Student: How can a binder cover a greasy patch bordered by both positive and negative charges? That is the problem posed by this site on the ArnR1-like winged helix-turn-helix domain-containing protein from a Thermoprotei archaeon.

The target is: MRRGRRSKLEIYASILEAIKRERKCRVTRILLYANLSYDRLIKYLTDLEKAGLIEKEKHNRGVYYRVTAKGDEFLKEYQRIVKFIESFGLRL

The starting 87-residue minibinder is: MSRAARVIAAAMRRLRSRPGKPSASEIREALKFLIAYLRRLERRKRRRGGGGDAAADILLLKLLIEVLEEKLERVEREEEREREREQ

The predicted pose of the binder on its target:
Amino acid sequence: MRRGRRSKLEIYASILEAIKRERKCRVTRILLYANLSYDRLIKYLTDLEKAGLIEKEKHNRGVYYRVTAKGDEFLKEYQRIVKFIESFGLRL
Amino acid sequence: MSRAARVIAAAMRRLRSRPGKPSASEIREALKFLIAYLRRLERRKRRRGGGGDAAADILLLKLLIEVLEEKLERVEREEEREREREQ
Repeated sequence: MRRGRRSKLEIYASILEAIKRERKCRVTRILLYANLSYDRLIKYLTDLEKAGLIEKEKHNRGVYYRVTAKGDEFLKEYQRIVKFIESFGLRL
Repeated sequence: MSRAARVIAAAMRRLRSRPGKPSASEIREALKFLIAYLRRLERRKRRRGGGGDAAADILLLKLLIEVLEEKLERVEREEEREREREQ
């Protein structure tokens, strides 16, 4: 196990959770919760958008993110996976 | 529940079929099953020209496979150390 490093699965889930927490979620808000560099966060957001888990909403005041129905399903499956892995005495 | 979710649940249930921590062999079998399904989804996605419903399932499977591969490496090292102690 590598010390202090989150899996990519954990990182994607944390970004989705951060977006769901906020009504008007901009990149700067996600950055506060995600503990990532800006460049890494943009790459993860692009991956999530390509997978259909988040969407951009363009407004005159900027771009906001929201979690799609597929993104909600992803988070539910993530929680099931975490529970199964932890029940074995392993850590995600 | 999506088909990918059912496939993942089936793989994870195999890991819970015995009490205690799963063996390296059990993790390898779950991985074989998930990788085969991932390859099937990737072929289907390429034929349909990208995105759509399969993209989310493919991402989740790839991430789960990465997690299980990492845990397999740890379990394999533990089992190897046990064999060395028997000498």

Tutor: All structures and binding effects here are predictions, not experimental findings. The binder lays helices 1 and 3 and a loop across the site. Each mutant alters the best binder so far, the parent sequence.

Student: Does combining A55→E, E66→W and K71→Y in helix 3 leave binding unchanged?

Tutor: No, predicted binding goes down. Position 55 still touches target A51, and W66 gains target R6 and L92. Y71 meets target F88 and L90 but loses lysine's hydrogen bond to the target's R91 backbone. That loss may matter, though no mutation is isolated.

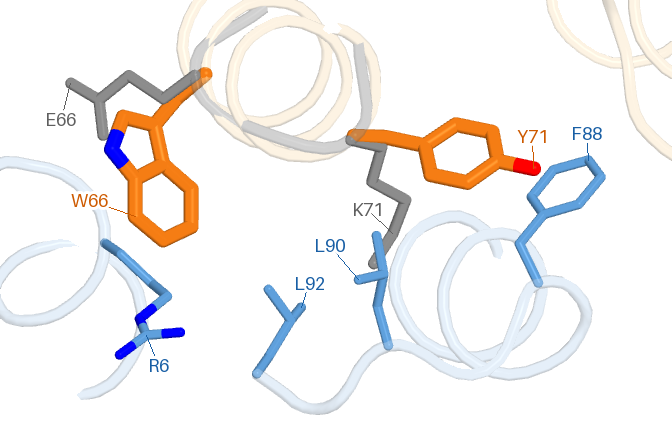
K71→Y and E66→W near target R6, F88, L90 and L92, with old side chains overlaid in gray, new ones orange and target residues blue. Only one of the repeated predictions is pictured each time, with dashes for its possible hydrogen bonds; only those that persist from model to model count as bonds in the text.

Student: Is binding preserved with D53→W and L59→S?

Tutor: No, predicted binding is greatly reduced, with no reliable pose. In the parent sequence, D53 forms a salt bridge with target K70, and L59 nestles against target Y12, A51 and F74. Losing either interaction could be responsible.

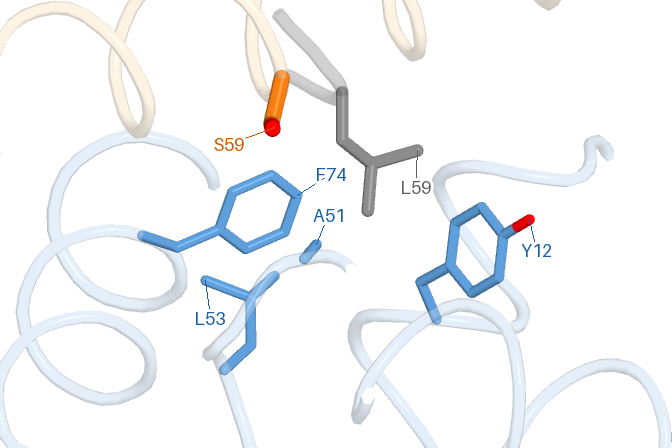
L59→S with target Y12, A51, L53 and F74.

Student: How do L64→N and E70→Y affect the thermodynamic favourability of binding?

Tutor: It falls steeply in the prediction, and the binder's placement becomes uncertain. L64 normally touches target I81, while E70 pairs with target R5. A polar asparagine probably suits that greasy spot poorly, but either mutation may contribute.

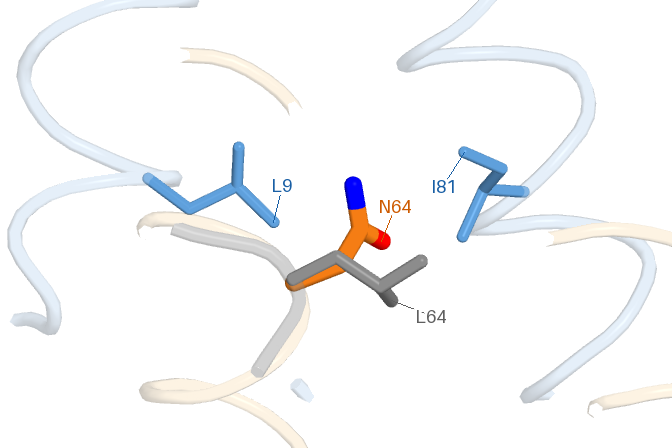
L64→N with target L9 and I81.

Student: Should L64→F with R77→E be avoided?

Tutor: No, the pair boosts predicted binding, and both enter the parent sequence. F64 touches target I81 as leucine does, while binder position 77 has no lasting contact either way. The larger ring may fill the space better, though the pair leaves credit unassigned.

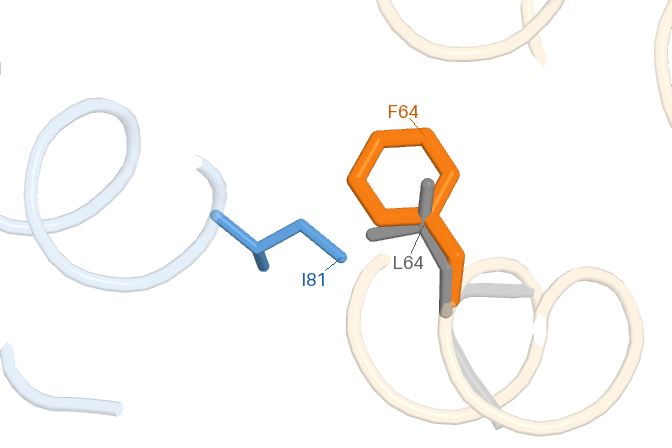
L64→F with target I81.

Student: Does K21→L, in the loop, leave binding unchanged?

Tutor: No, computed binding goes up, and the mutation is kept. Lysine touches target F88, whereas leucine reaches both F88 and L90. An uncharged, greasy side chain seems to suit this hydrophobic edge.

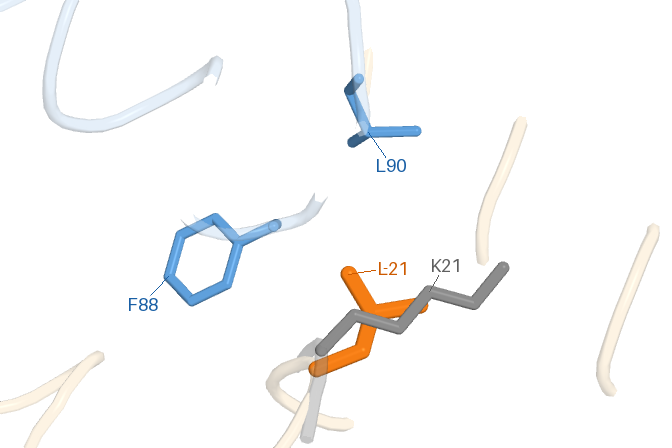
K21→L with target F88 and L90.

Student: Is binding preserved in the E70→M mutant?

Tutor: No, it's predicted to be reduced. In this parent sequence, E70 only grazes target R3 and S7, and methionine settles against S7. Perhaps a negative charge better suits the target's arginine-rich tail.

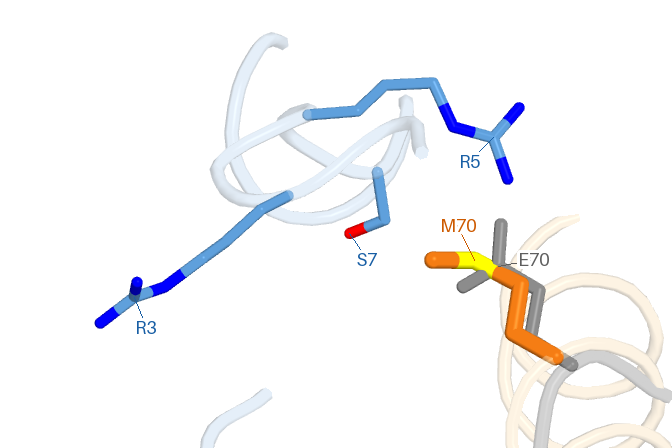
E70→M with target R3, R5 and S7.

Student: How does A5→Y, in helix 1, affect the favourability of binding?

Tutor: Predicted favourability goes down. Alanine touches target E77, and tyrosine adds target R80 and I81. The extra contacts don't explain the decline, though a bulky ring may sit awkwardly among those charges.

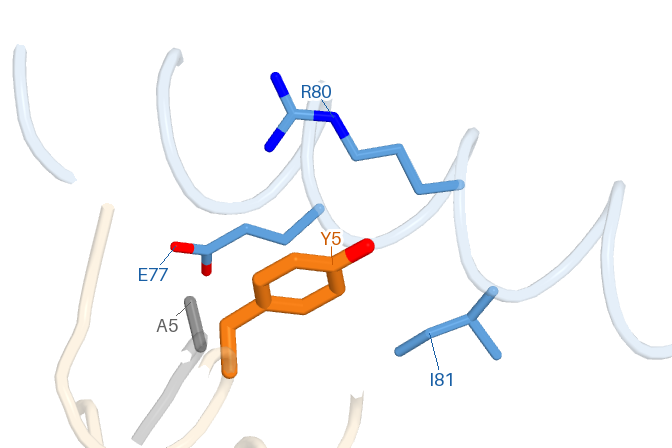
A5→Y with target E77, R80 and I81.

Student: Should the combination of A5→K, A9→R and A55→D be avoided?

Tutor: No, it boosts modelled binding, and all three join the parent sequence. K5 adds a salt bridge to target E73. Position 9, previously without stable contact, now pairs with target E77, despite the like charge of target R80 nearby. D55 retains target A51 and adds K50, while binder M1 gains target K70, E73 and F74. Charge matching plausibly explains the joint gain.

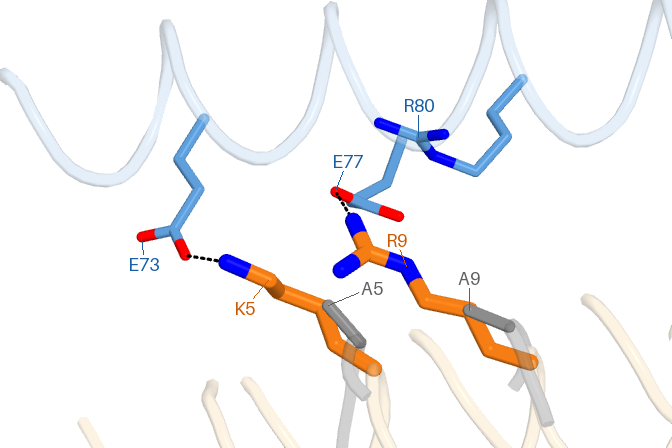
A5→K and A9→R with target E73, E77 and R80.

Student: Does E73→I, in the binder's helix 3, leave binding unchanged?

Tutor: Yes, predicted binding is about the same, and the parent sequence stays. A salt bridge to target R2 disappears with nothing replacing it, suggesting that this pairing contributes little.

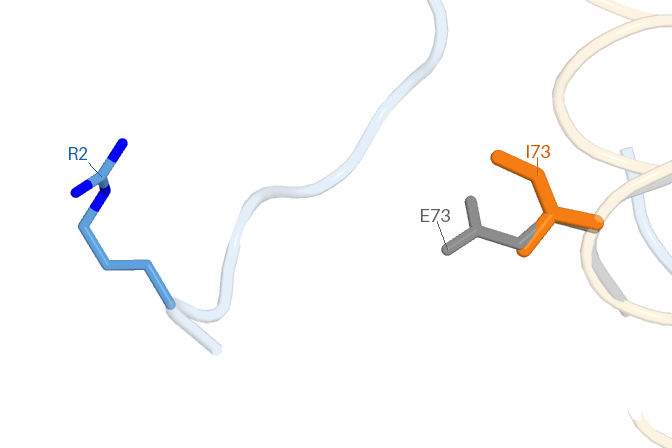
Binder E73→I with target R2.

Student: Is binding preserved with L63→V?

Tutor: No, computed binding is reduced. Leucine lies against target K8, L9, Y12 and F74, while valine keeps only L9 and Y12. It is probably too short to fill this pocket.

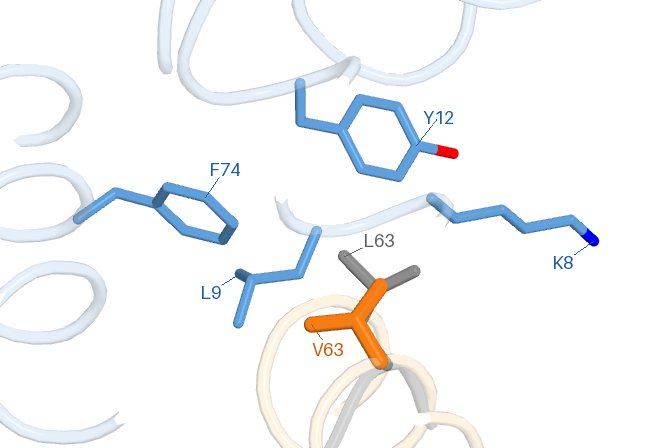
L63→V with target K8, L9, Y12 and F74.

Student: How is favourability affected by R9→K, L21→K and L60→V?

Tutor: It is predicted to go down. K9 loses the salt bridge to target E77, and K21 loses target L90 and only brushes F88. V60 keeps target F74 but no longer reaches E77. Any of these losses could contribute.

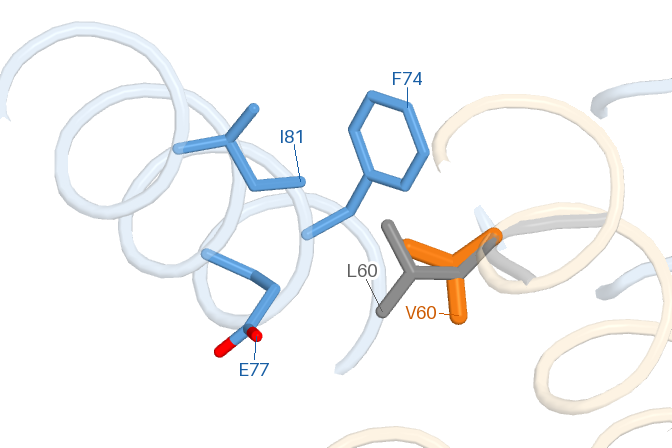
L60→V with target F74, E77 and I81.

Student: Should F64→V be avoided?

Tutor: Yes, predicted binding drops sharply. In the current parent sequence, F64 spans target I81 and F84, whereas valine reaches only I81. This single mutation suggests that the ring's size and reach matter greatly.

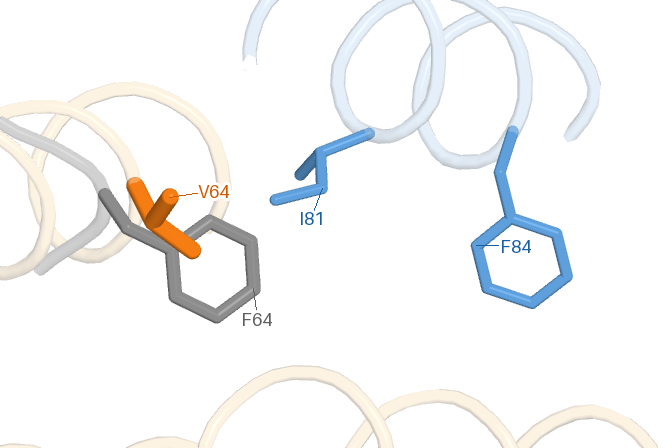
F64→V with target I81 and F84.

Student: Do K45→P in helix 2 and R74→K in helix 3 leave binding unchanged?

Tutor: Yes, roughly, in the prediction, and neither is kept. The old residues sit near like charges, target K50 and R2 respectively, and the new ones make no stable contact. Any relief from repulsion may be small, or offset by proline straining its helix.

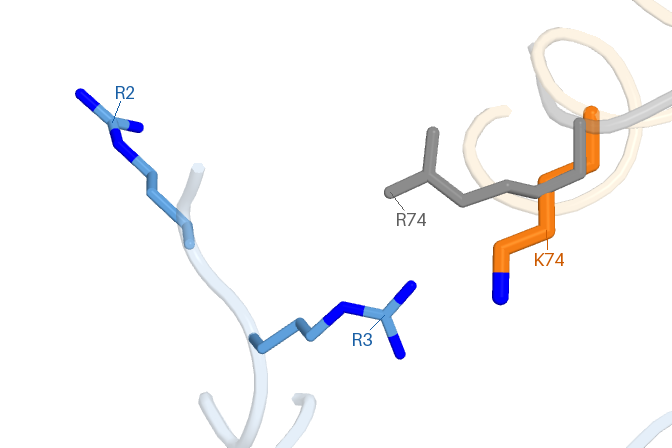
R74→K with target R2 and R3.

Student: Is binding preserved when F64→V comes with E66→Q?

Tutor: No, modelled binding is far weaker. Position 66 trades target K8 for S7 and L9, hydrogen bonding to S7, but V64 again misses target F84. The new bond apparently cannot replace the ring.

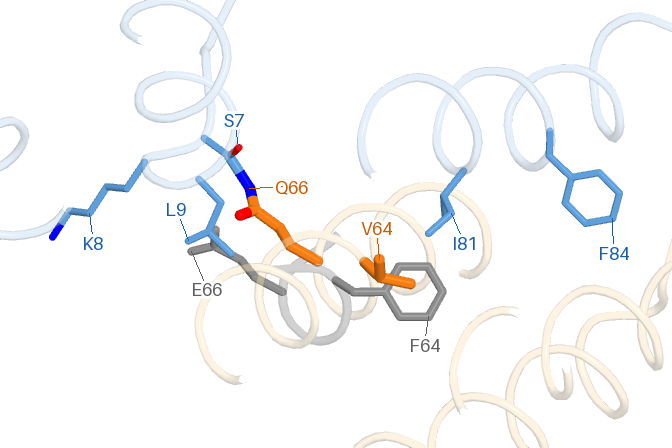
E66→Q and F64→V with target S7, K8, L9, I81 and F84.

Student: What do L15→F and L59→G do to favourability?

Tutor: Computed favourability plunges, leaving no trustworthy pose. In the parent sequence, L15 touches target F84 and L59 touches target Y12. Glycine removes a side chain and can loosen a helix, while phenylalanine might crowd its neighbours. Both mutants lacking L59 fare badly, but neither isolates it.

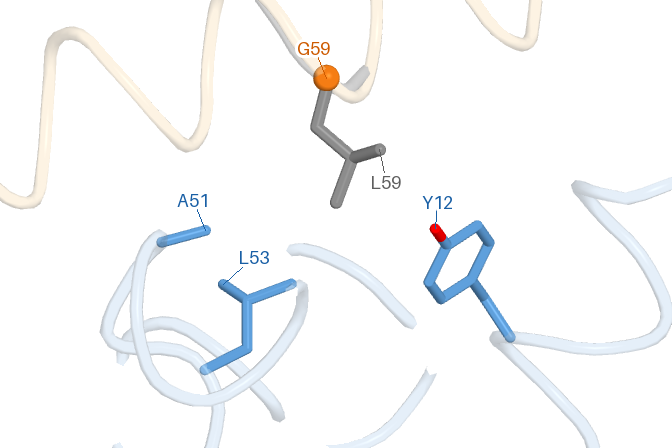
L59→G laid onto the earlier pose, with target Y12, A51 and L53.

Student: Should K5→M be avoided?

Tutor: Yes, expected binding drops a long way. Methionine still touches target E73 and E77 but cannot form lysine's salt bridge, and binder M1 loses its contacts too. Since the side chains are similar in size, charge is the likely difference.

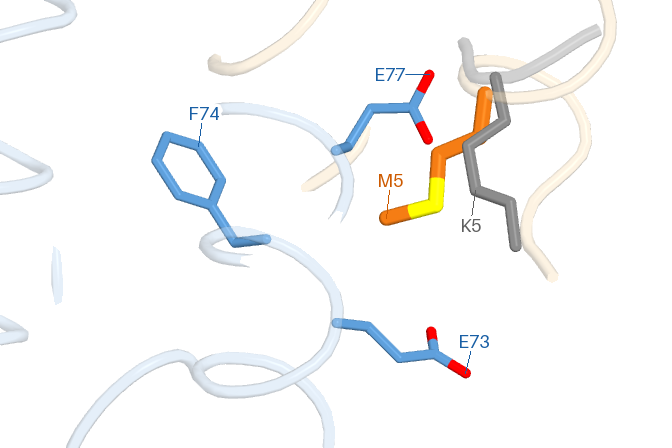
K5→M with target E73, F74 and E77.

Student: Does E66→N leave binding unchanged?

Tutor: Yes, predicted binding is essentially unchanged, and the parent sequence stays. Glutamate rests against target K8, while asparagine hardly reaches it, so that contact seems dispensable.

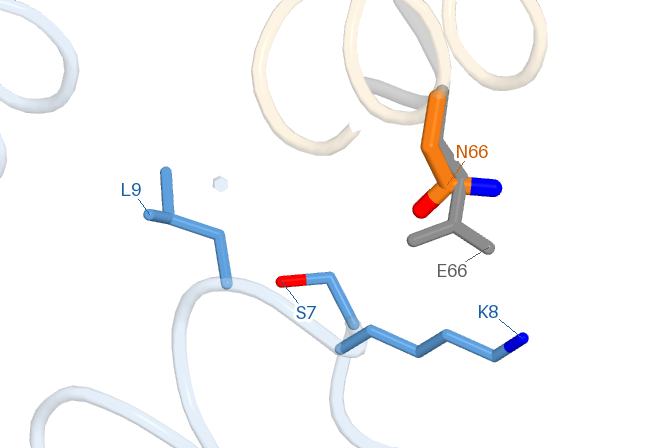
E66→N with target S7, K8 and L9.

Student: Which design comes out best overall?

Tutor: The one carrying A5→K, A9→R, K21→L, A55→D, L64→F and R77→E, which is predicted to bind far better than the start.

Its sequence is: MSRAKRVIRAAMRRLRSRPGLPSASEIREALKFLIAYLRRLERRKRRRGGGGDADADILLLKLFIEVLEEKLERVEEEEEREREREQ

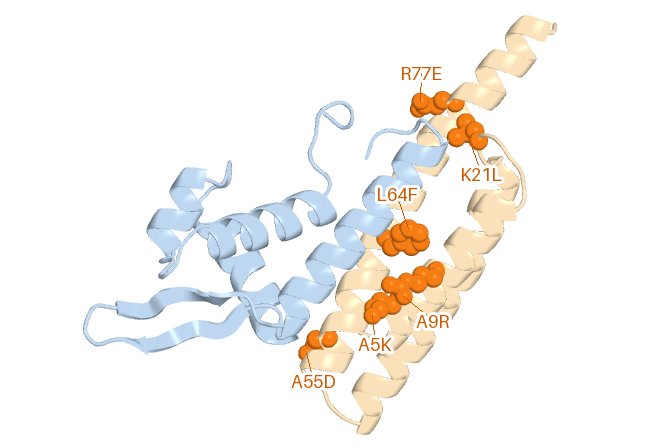
The final complex, with the target pale blue, the binder pale orange and side chains that differ from the start as orange spheres.

Student: So what does this target want from a binder?

Tutor: The predictions favour a well-filled hydrophobic centre with matched charges beside it. Single mutations support phenylalanine at binder position 64 against target I81 and F84, leucine at 63 against target L9, Y12 and F74, and leucine at 21 against target F88 and L90. They also favour lysine at 5 beside target E73, and glutamate over methionine at 70.

Support for binder R9, D53, D55, L59, L60 and K71 is less direct, coming from combined mutations, while binder positions 66 and 73 tolerate some change. The predictions argue against shrinking the central hydrophobic side chains, or placing a large uncharged one at position 5, where the target presents its glutamates.